Biochemist: The target is a CBM-cenC domain-containing protein from Parerythrobacter jejuensis, possibly a single domain of it: MPTTQLSAQSLPANLRALDEALPGDLVNDPSRIDWESYGRDFSSEVIVDETIPGGGAARRFNVNAPTEFIYTAGTSIPLIRKIKRGEQITIGFYARTISARSDSGKGILRVRFQQNAEPFPGFGEETLEIGTSWNWYEVTAEAERALRRKDGIVAIQFGRTKQVLEIGQVIVVKGASSIAGPGSTN

The starting design is a 70-residue minibinder: MTEEELAELYSSRARELIDRLEKGEEVTRLEIINIFYQGFVYVRLFGTTGPAAKRYKRVMDRFEEAVRAR

Where does it sit?

Structural biologist: All the structures and binding outcomes here come from computation, not measurement. The site includes the target's helical stretch from N14 to A21, loop residues such as L22, P30, G54 and G55, and strand residues such as Y94, W136 and I171. The binder lays its second helix across this surface, while its first helix reaches the target's E50 and G55.

Biochemist: With that design as the template, what does Y10T/I33K do?

Structural biologist: Predicted affinity falls sharply. The binder's Y10 hydrogen-bonds to the backbone of target G55, and its I33 rests against target L22. Threonine may be too short for that bond, and lysine brings charge to a nonpolar spot. The mutant has no reliable pose, and either substitution could be responsible.

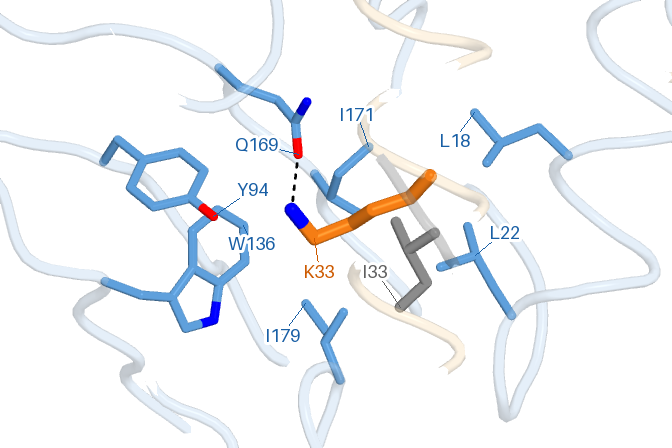
I33K near target L18, L22 and I171, with the old side chain gray, the new one orange and target residues blue. In every panel, a dashed line is a polar contact in that particular model; the text counts only contacts that most of the models share.

Biochemist: And F36S, in the second helix?

Structural biologist: It is predicted to destabilize the complex severely. The phenylalanine covers A17, L18 and A21 on the target's helix, and with serine no convincing binding mode emerges. A small polar group presumably cannot replace that hydrophobic cover.

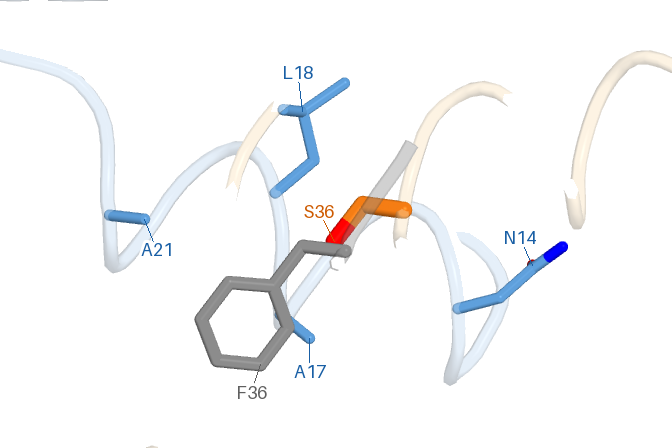
F36S with target N14, A17, L18 and A21.

Biochemist: What about I33N/Q38E?

Structural biologist: This mutant underperforms badly in silico, and its placement is uncertain. Asparagine puts a polar amide beside target L22. Glutamate lacks the donor group that Q38 may use in its hydrogen bond to the target's G54 backbone. Both are plausible costs.

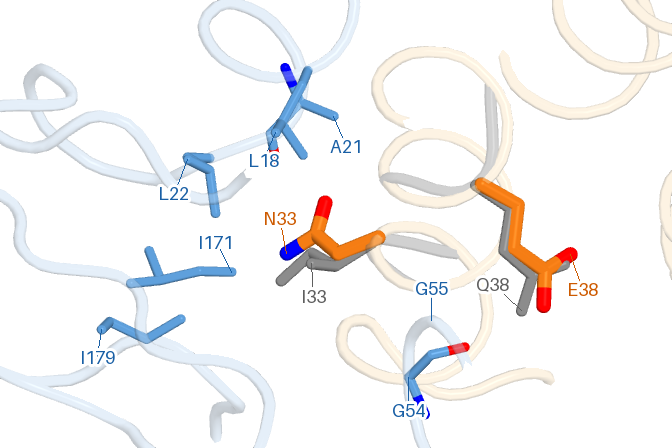
I33N/Q38E laid onto the template's pose, near target L22, G54 and G55.

Biochemist: Suppose position 33 takes an aromatic, I33W?

Structural biologist: That is predicted to diminish binding greatly, again without a dependable pose. Tryptophan is hydrophobic but much larger than isoleucine, so I infer that the space beside target L22 demands the right size as well as nonpolar character.

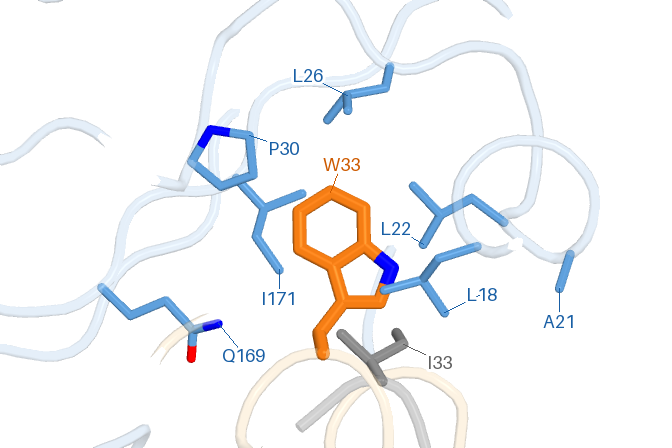
I33W among target L18, L22, P30 and I171.

Biochemist: How does F40I fare?

Structural biologist: Predicted affinity is essentially unchanged. The binder's F40 lies against target N14, L15, P30 and S31. Isoleucine trades P30 for L18 and keeps the rest, suggesting that this patch accepts a branched hydrophobe as readily as a ring. The template retains F40.

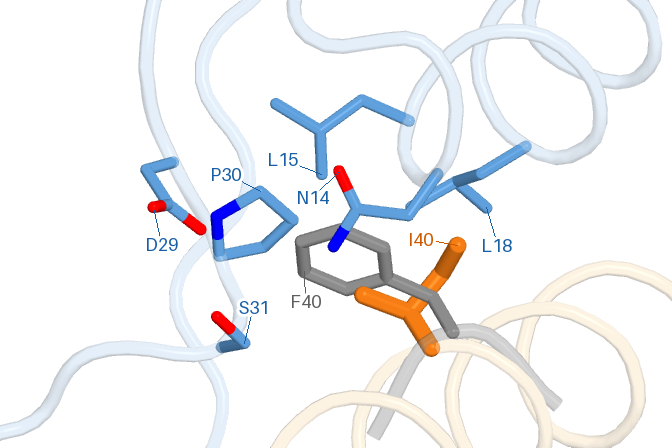
F40I with target N14, L15, L18, P30 and S31.

Biochemist: What happens with Q38A/R44Y?

Structural biologist: It outperforms the template by a wide margin in silico and takes its place. Position 38 gives up its hydrogen bond to target G54, leaving alanine just grazing G54 and G55. Position 44 gives up a salt bridge to target D29 and a hydrogen bond to S31, and tyrosine only brushes V46.

Elsewhere, binder I33 gains target I171, V41 gains A57, and L45 gains V48, while F36 leaves A21 and Y37 leaves P30. The helix seems to settle differently, exchanging polar links for nonpolar packing, though neither substitution can be credited alone.

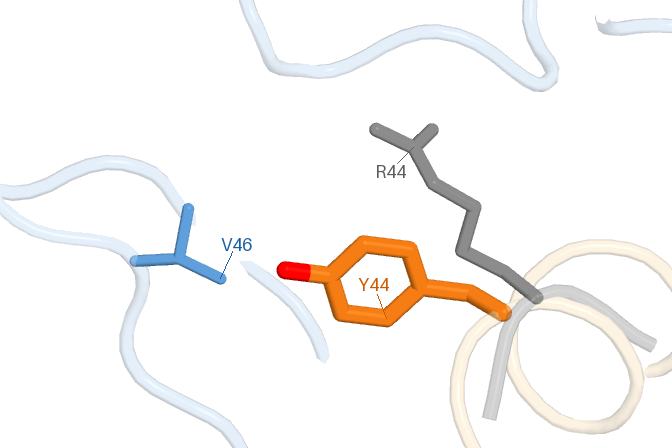
R44Y near target V46, with the old binder laid onto the new pose.

Biochemist: And P51E, in the third helix?

Structural biologist: It is predicted to stabilize the complex, so it joins the template. Neither proline nor glutamate makes a lasting contact with the target, which points to an indirect effect, perhaps on the binder's own helix. Binder Y37 now meets target Y94 and forms backbone hydrogen bonds with Q169, while binder N34 loses its bond to Q169.

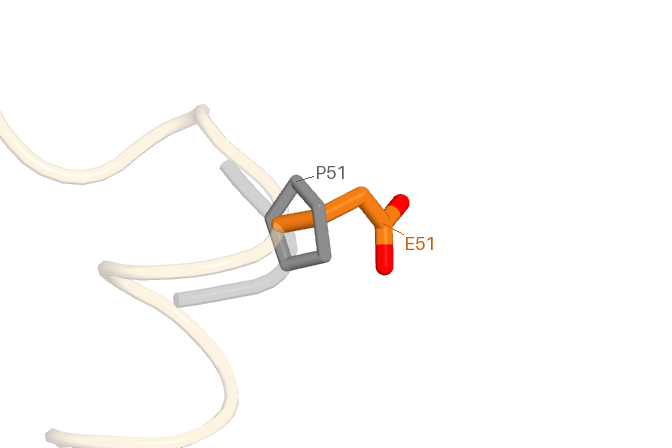
P51E, with no target residue close enough to be drawn.

Biochemist: What about M1N/R68L, near the two ends?

Structural biologist: The mutant performs about the same in silico and is not kept. The binder's M1 only skims target E50, and asparagine loses that touch. Leucine replaces R68's salt bridge to target E20 with packing against A17 and E20. Binder I32 picks up target A21, while L30 loses Y94 and I33 loses I171. The exchanges may simply balance.

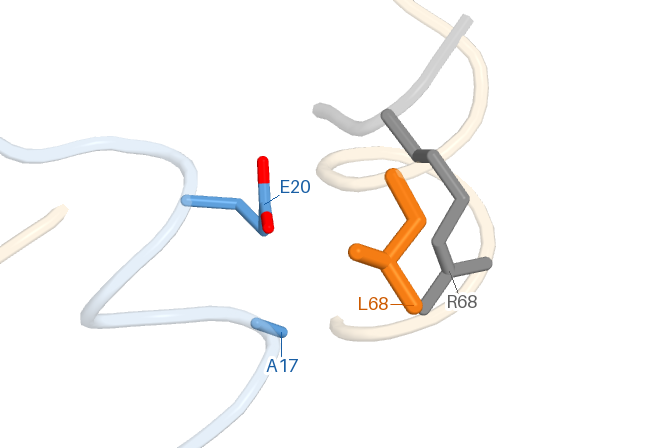
R68L beside target A17 and E20.

Biochemist: Back in the second helix, N34A/Y37K?

Structural biologist: Predicted affinity falls steeply. Alanine still touches target G54 but cannot make N34's hydrogen bond to Y94. Lysine lies along target G54, G55 and Q169, without the tyrosine's contacts to Y94, W136 and I171 or its bonds to Q169. The lost bonds and a charge near nonpolar residues could both contribute.

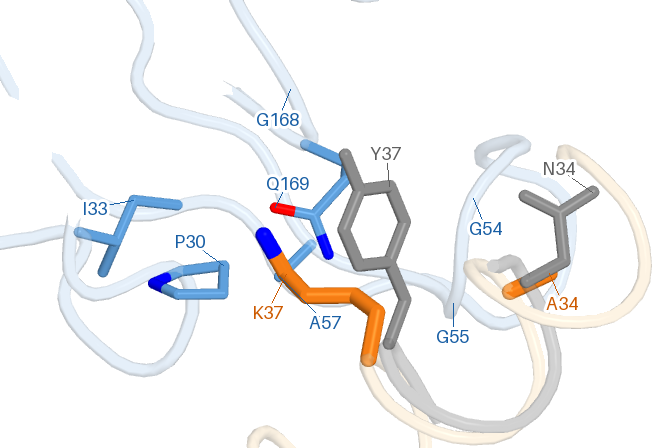
N34A/Y37K with target P30, G54, G55 and Q169.

Biochemist: How about Y44F/E64D?

Structural biologist: Conservative as it looks, the pair is predicted to destabilize the complex substantially. Without the hydroxyl, binder residue 44 moves from the target's V46 to the target's I33. The shorter aspartate scarcely reaches target A17, where E64 rests. Binder Y37 also loses target Y94 and its bonds to Q169. New hydrogen bonds from binder R13 and N34 apparently do not make up for the rearrangement.

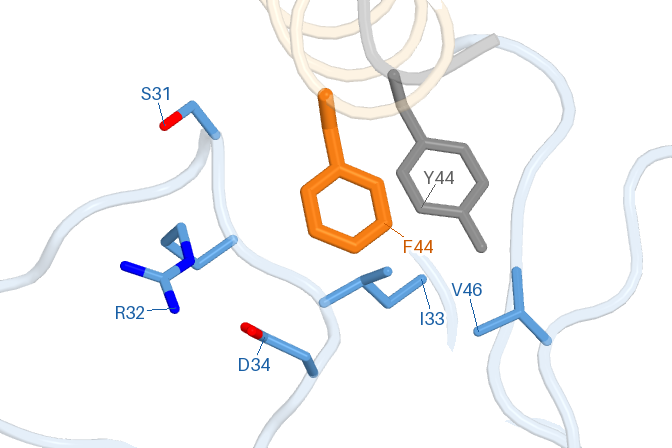
Y44F near target S31, I33 and V46.

Biochemist: And A38L/R68E?

Structural biologist: It underperforms heavily in silico, with no trustworthy pose. Binder A38 sits just off target G55, where leucine may be too bulky. Glutamate at 68 would face the target's E20, turning a salt bridge into likely repulsion. The two effects cannot be separated.

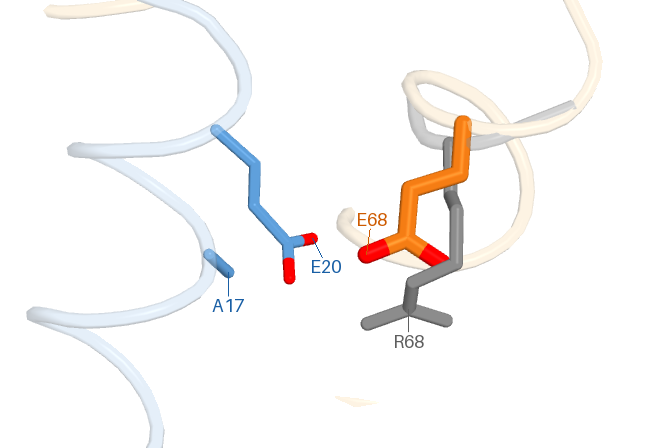
R68E laid onto the template's pose, beside target A17 and E20.

Biochemist: What does L45K do?

Structural biologist: On its own, it is predicted to diminish binding sharply. Leucine nestles against target V48, whereas lysine hardly touches it. Binder Y37 also loses target Y94 and a backbone bond to Q169, so this hydrophobic contact may help seat the whole helix.

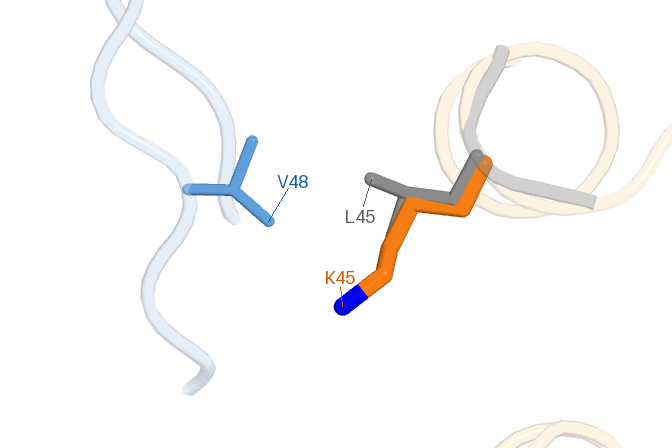
L45K beside target V48.

Biochemist: What is the prediction for M1A/Y37R?

Structural biologist: A large fall in predicted affinity. Alanine loses the faint touch on target E50. Arginine still lies against target G54, W136, Q169 and I171, but lacks the Y94 contact and the bonds to Q169. Since M1 also changes in a mutant that comes out level, I suspect the arginine, which like lysine brings positive charge here.

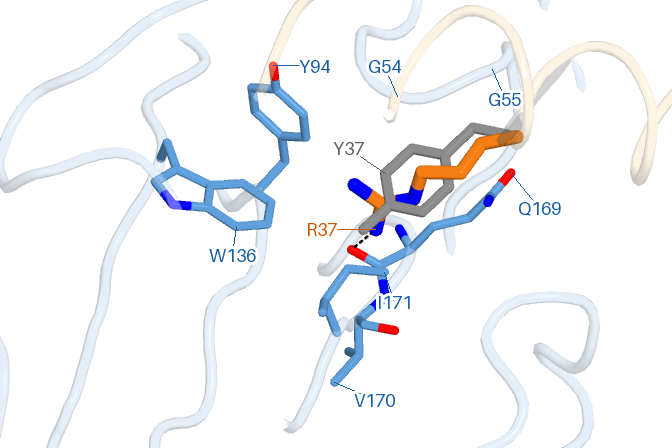
Y37R among target G54, Y94, W136, Q169 and I171.

Biochemist: And R13Q/R68F?

Structural biologist: The mutant underperforms the template in silico. Binder R13 lightly touches target E50 and G54, and glutamine keeps only G54. Phenylalanine rests on target A17 and E20 in place of the salt bridge. Leucine makes that same trade without a net cost, so the ring's shape or the loss of charge near E50 may matter.

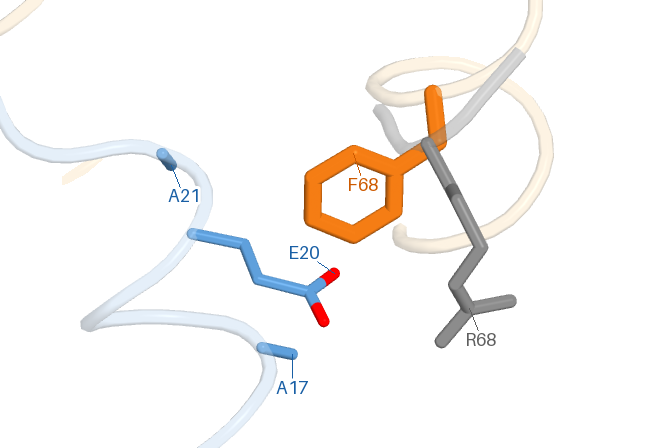
R68F with target A17, E20 and A21.

Biochemist: What about E64W/V67S, both in the third helix?

Structural biologist: They are predicted to destabilize the complex. Tryptophan leans on target A17 just as glutamate does, gaining no new partner for its bulk, and serine loses valine's slight contact with target A21. These small differences do not clearly explain the decline.

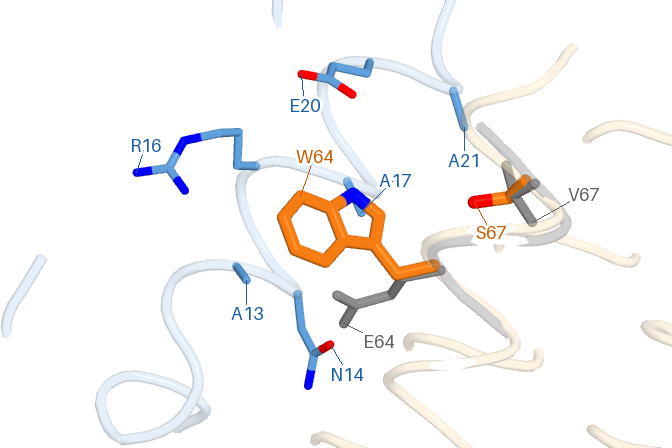
E64W/V67S near target A17, E20 and A21.

Biochemist: How does S12R/Y37L come out?

Structural biologist: It is predicted to boost binding and becomes the template. Binder position 12 has no persistent target contact before or after. Leucine at 37 keeps target G54, Q169 and a backbone hydrogen bond to Q169, while releasing Y94, W136 and I171. Binder M1 and L9 settle onto target E50, and Y44 leaves V46. Position 37 apparently needs no ring if it stays hydrophobic, although S12R may share in the gain.

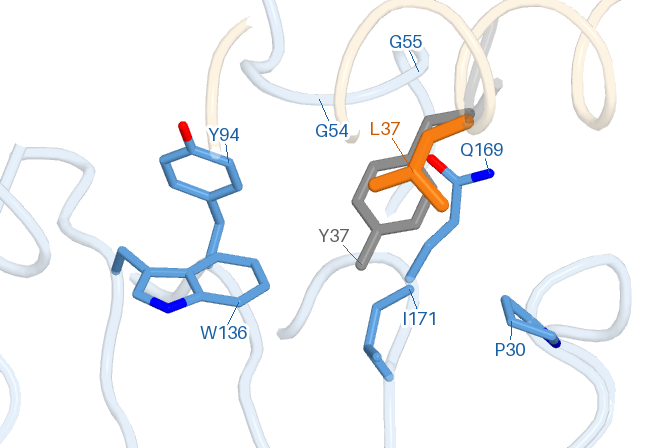
Y37L with target G54, Y94, W136 and Q169.

Biochemist: And N34K/F40Q?

Structural biologist: Predicted affinity falls a long way. Lysine lies against target G54 and Y94 but loses N34's hydrogen bond to Y94. Glutamine keeps only target S31, abandoning the phenylalanine's contacts with L15, L18 and P30. Given that isoleucine is tolerated at 40, lost hydrophobic packing is a plausible cause, alongside the missing bond.

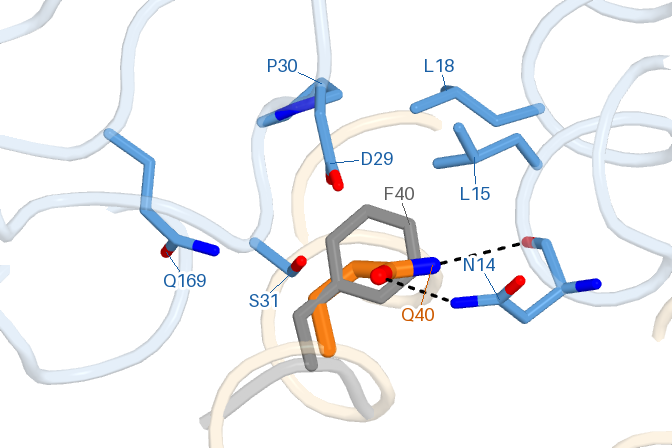
F40Q with target L15, L18, P30 and S31.

Biochemist: Which design is best overall?

Structural biologist: The one carrying S12R/Y37L/Q38A/R44Y/P51E, which far outperforms the starting design in silico and has a confidently modelled interface: MTEEELAELYSRRARELIDRLEKGEEVTRLEIINIFLAGFVYVYLFGTTGEAAKRYKRVMDRFEEAVRAR

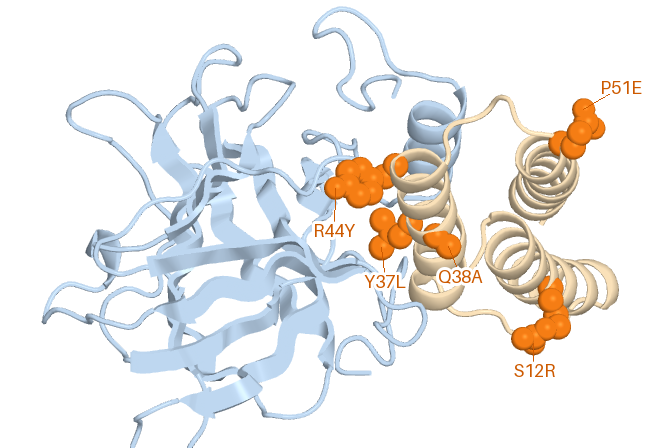
The final complex, with the target pale blue, the binder pale orange and side chains that differ from the start as orange spheres.

Biochemist: So what does this target want from a binder?

Structural biologist: The predictions favor a hydrophobic face on the binder's second helix: I33 against target L22 and I171, F36 over A17 and L18, leucine at 37 by G54 and Q169, phenylalanine or isoleucine at 40 by L15 and L18, V41 on A57, and L45 on V48. They also favor alanine at 38 paired with tyrosine at 44, and glutamate over proline at 51.

Around that face, the best model has hydrogen bonds from binder N34 to target Y94, and from Y10, R13 and R29 to the target's backbone, while L30 rests on Y94 and W136. Its R68 pairs with target E20, though that bridge appears replaceable.

The clearest things to avoid are tryptophan at 33, serine at 36 and lysine at 45. Paired substitutions also argue, less directly, against polar residues at 33 or 40, positive charge at 37, losing N34, leucine or glutamate at 38, and a negative charge facing the target's E20.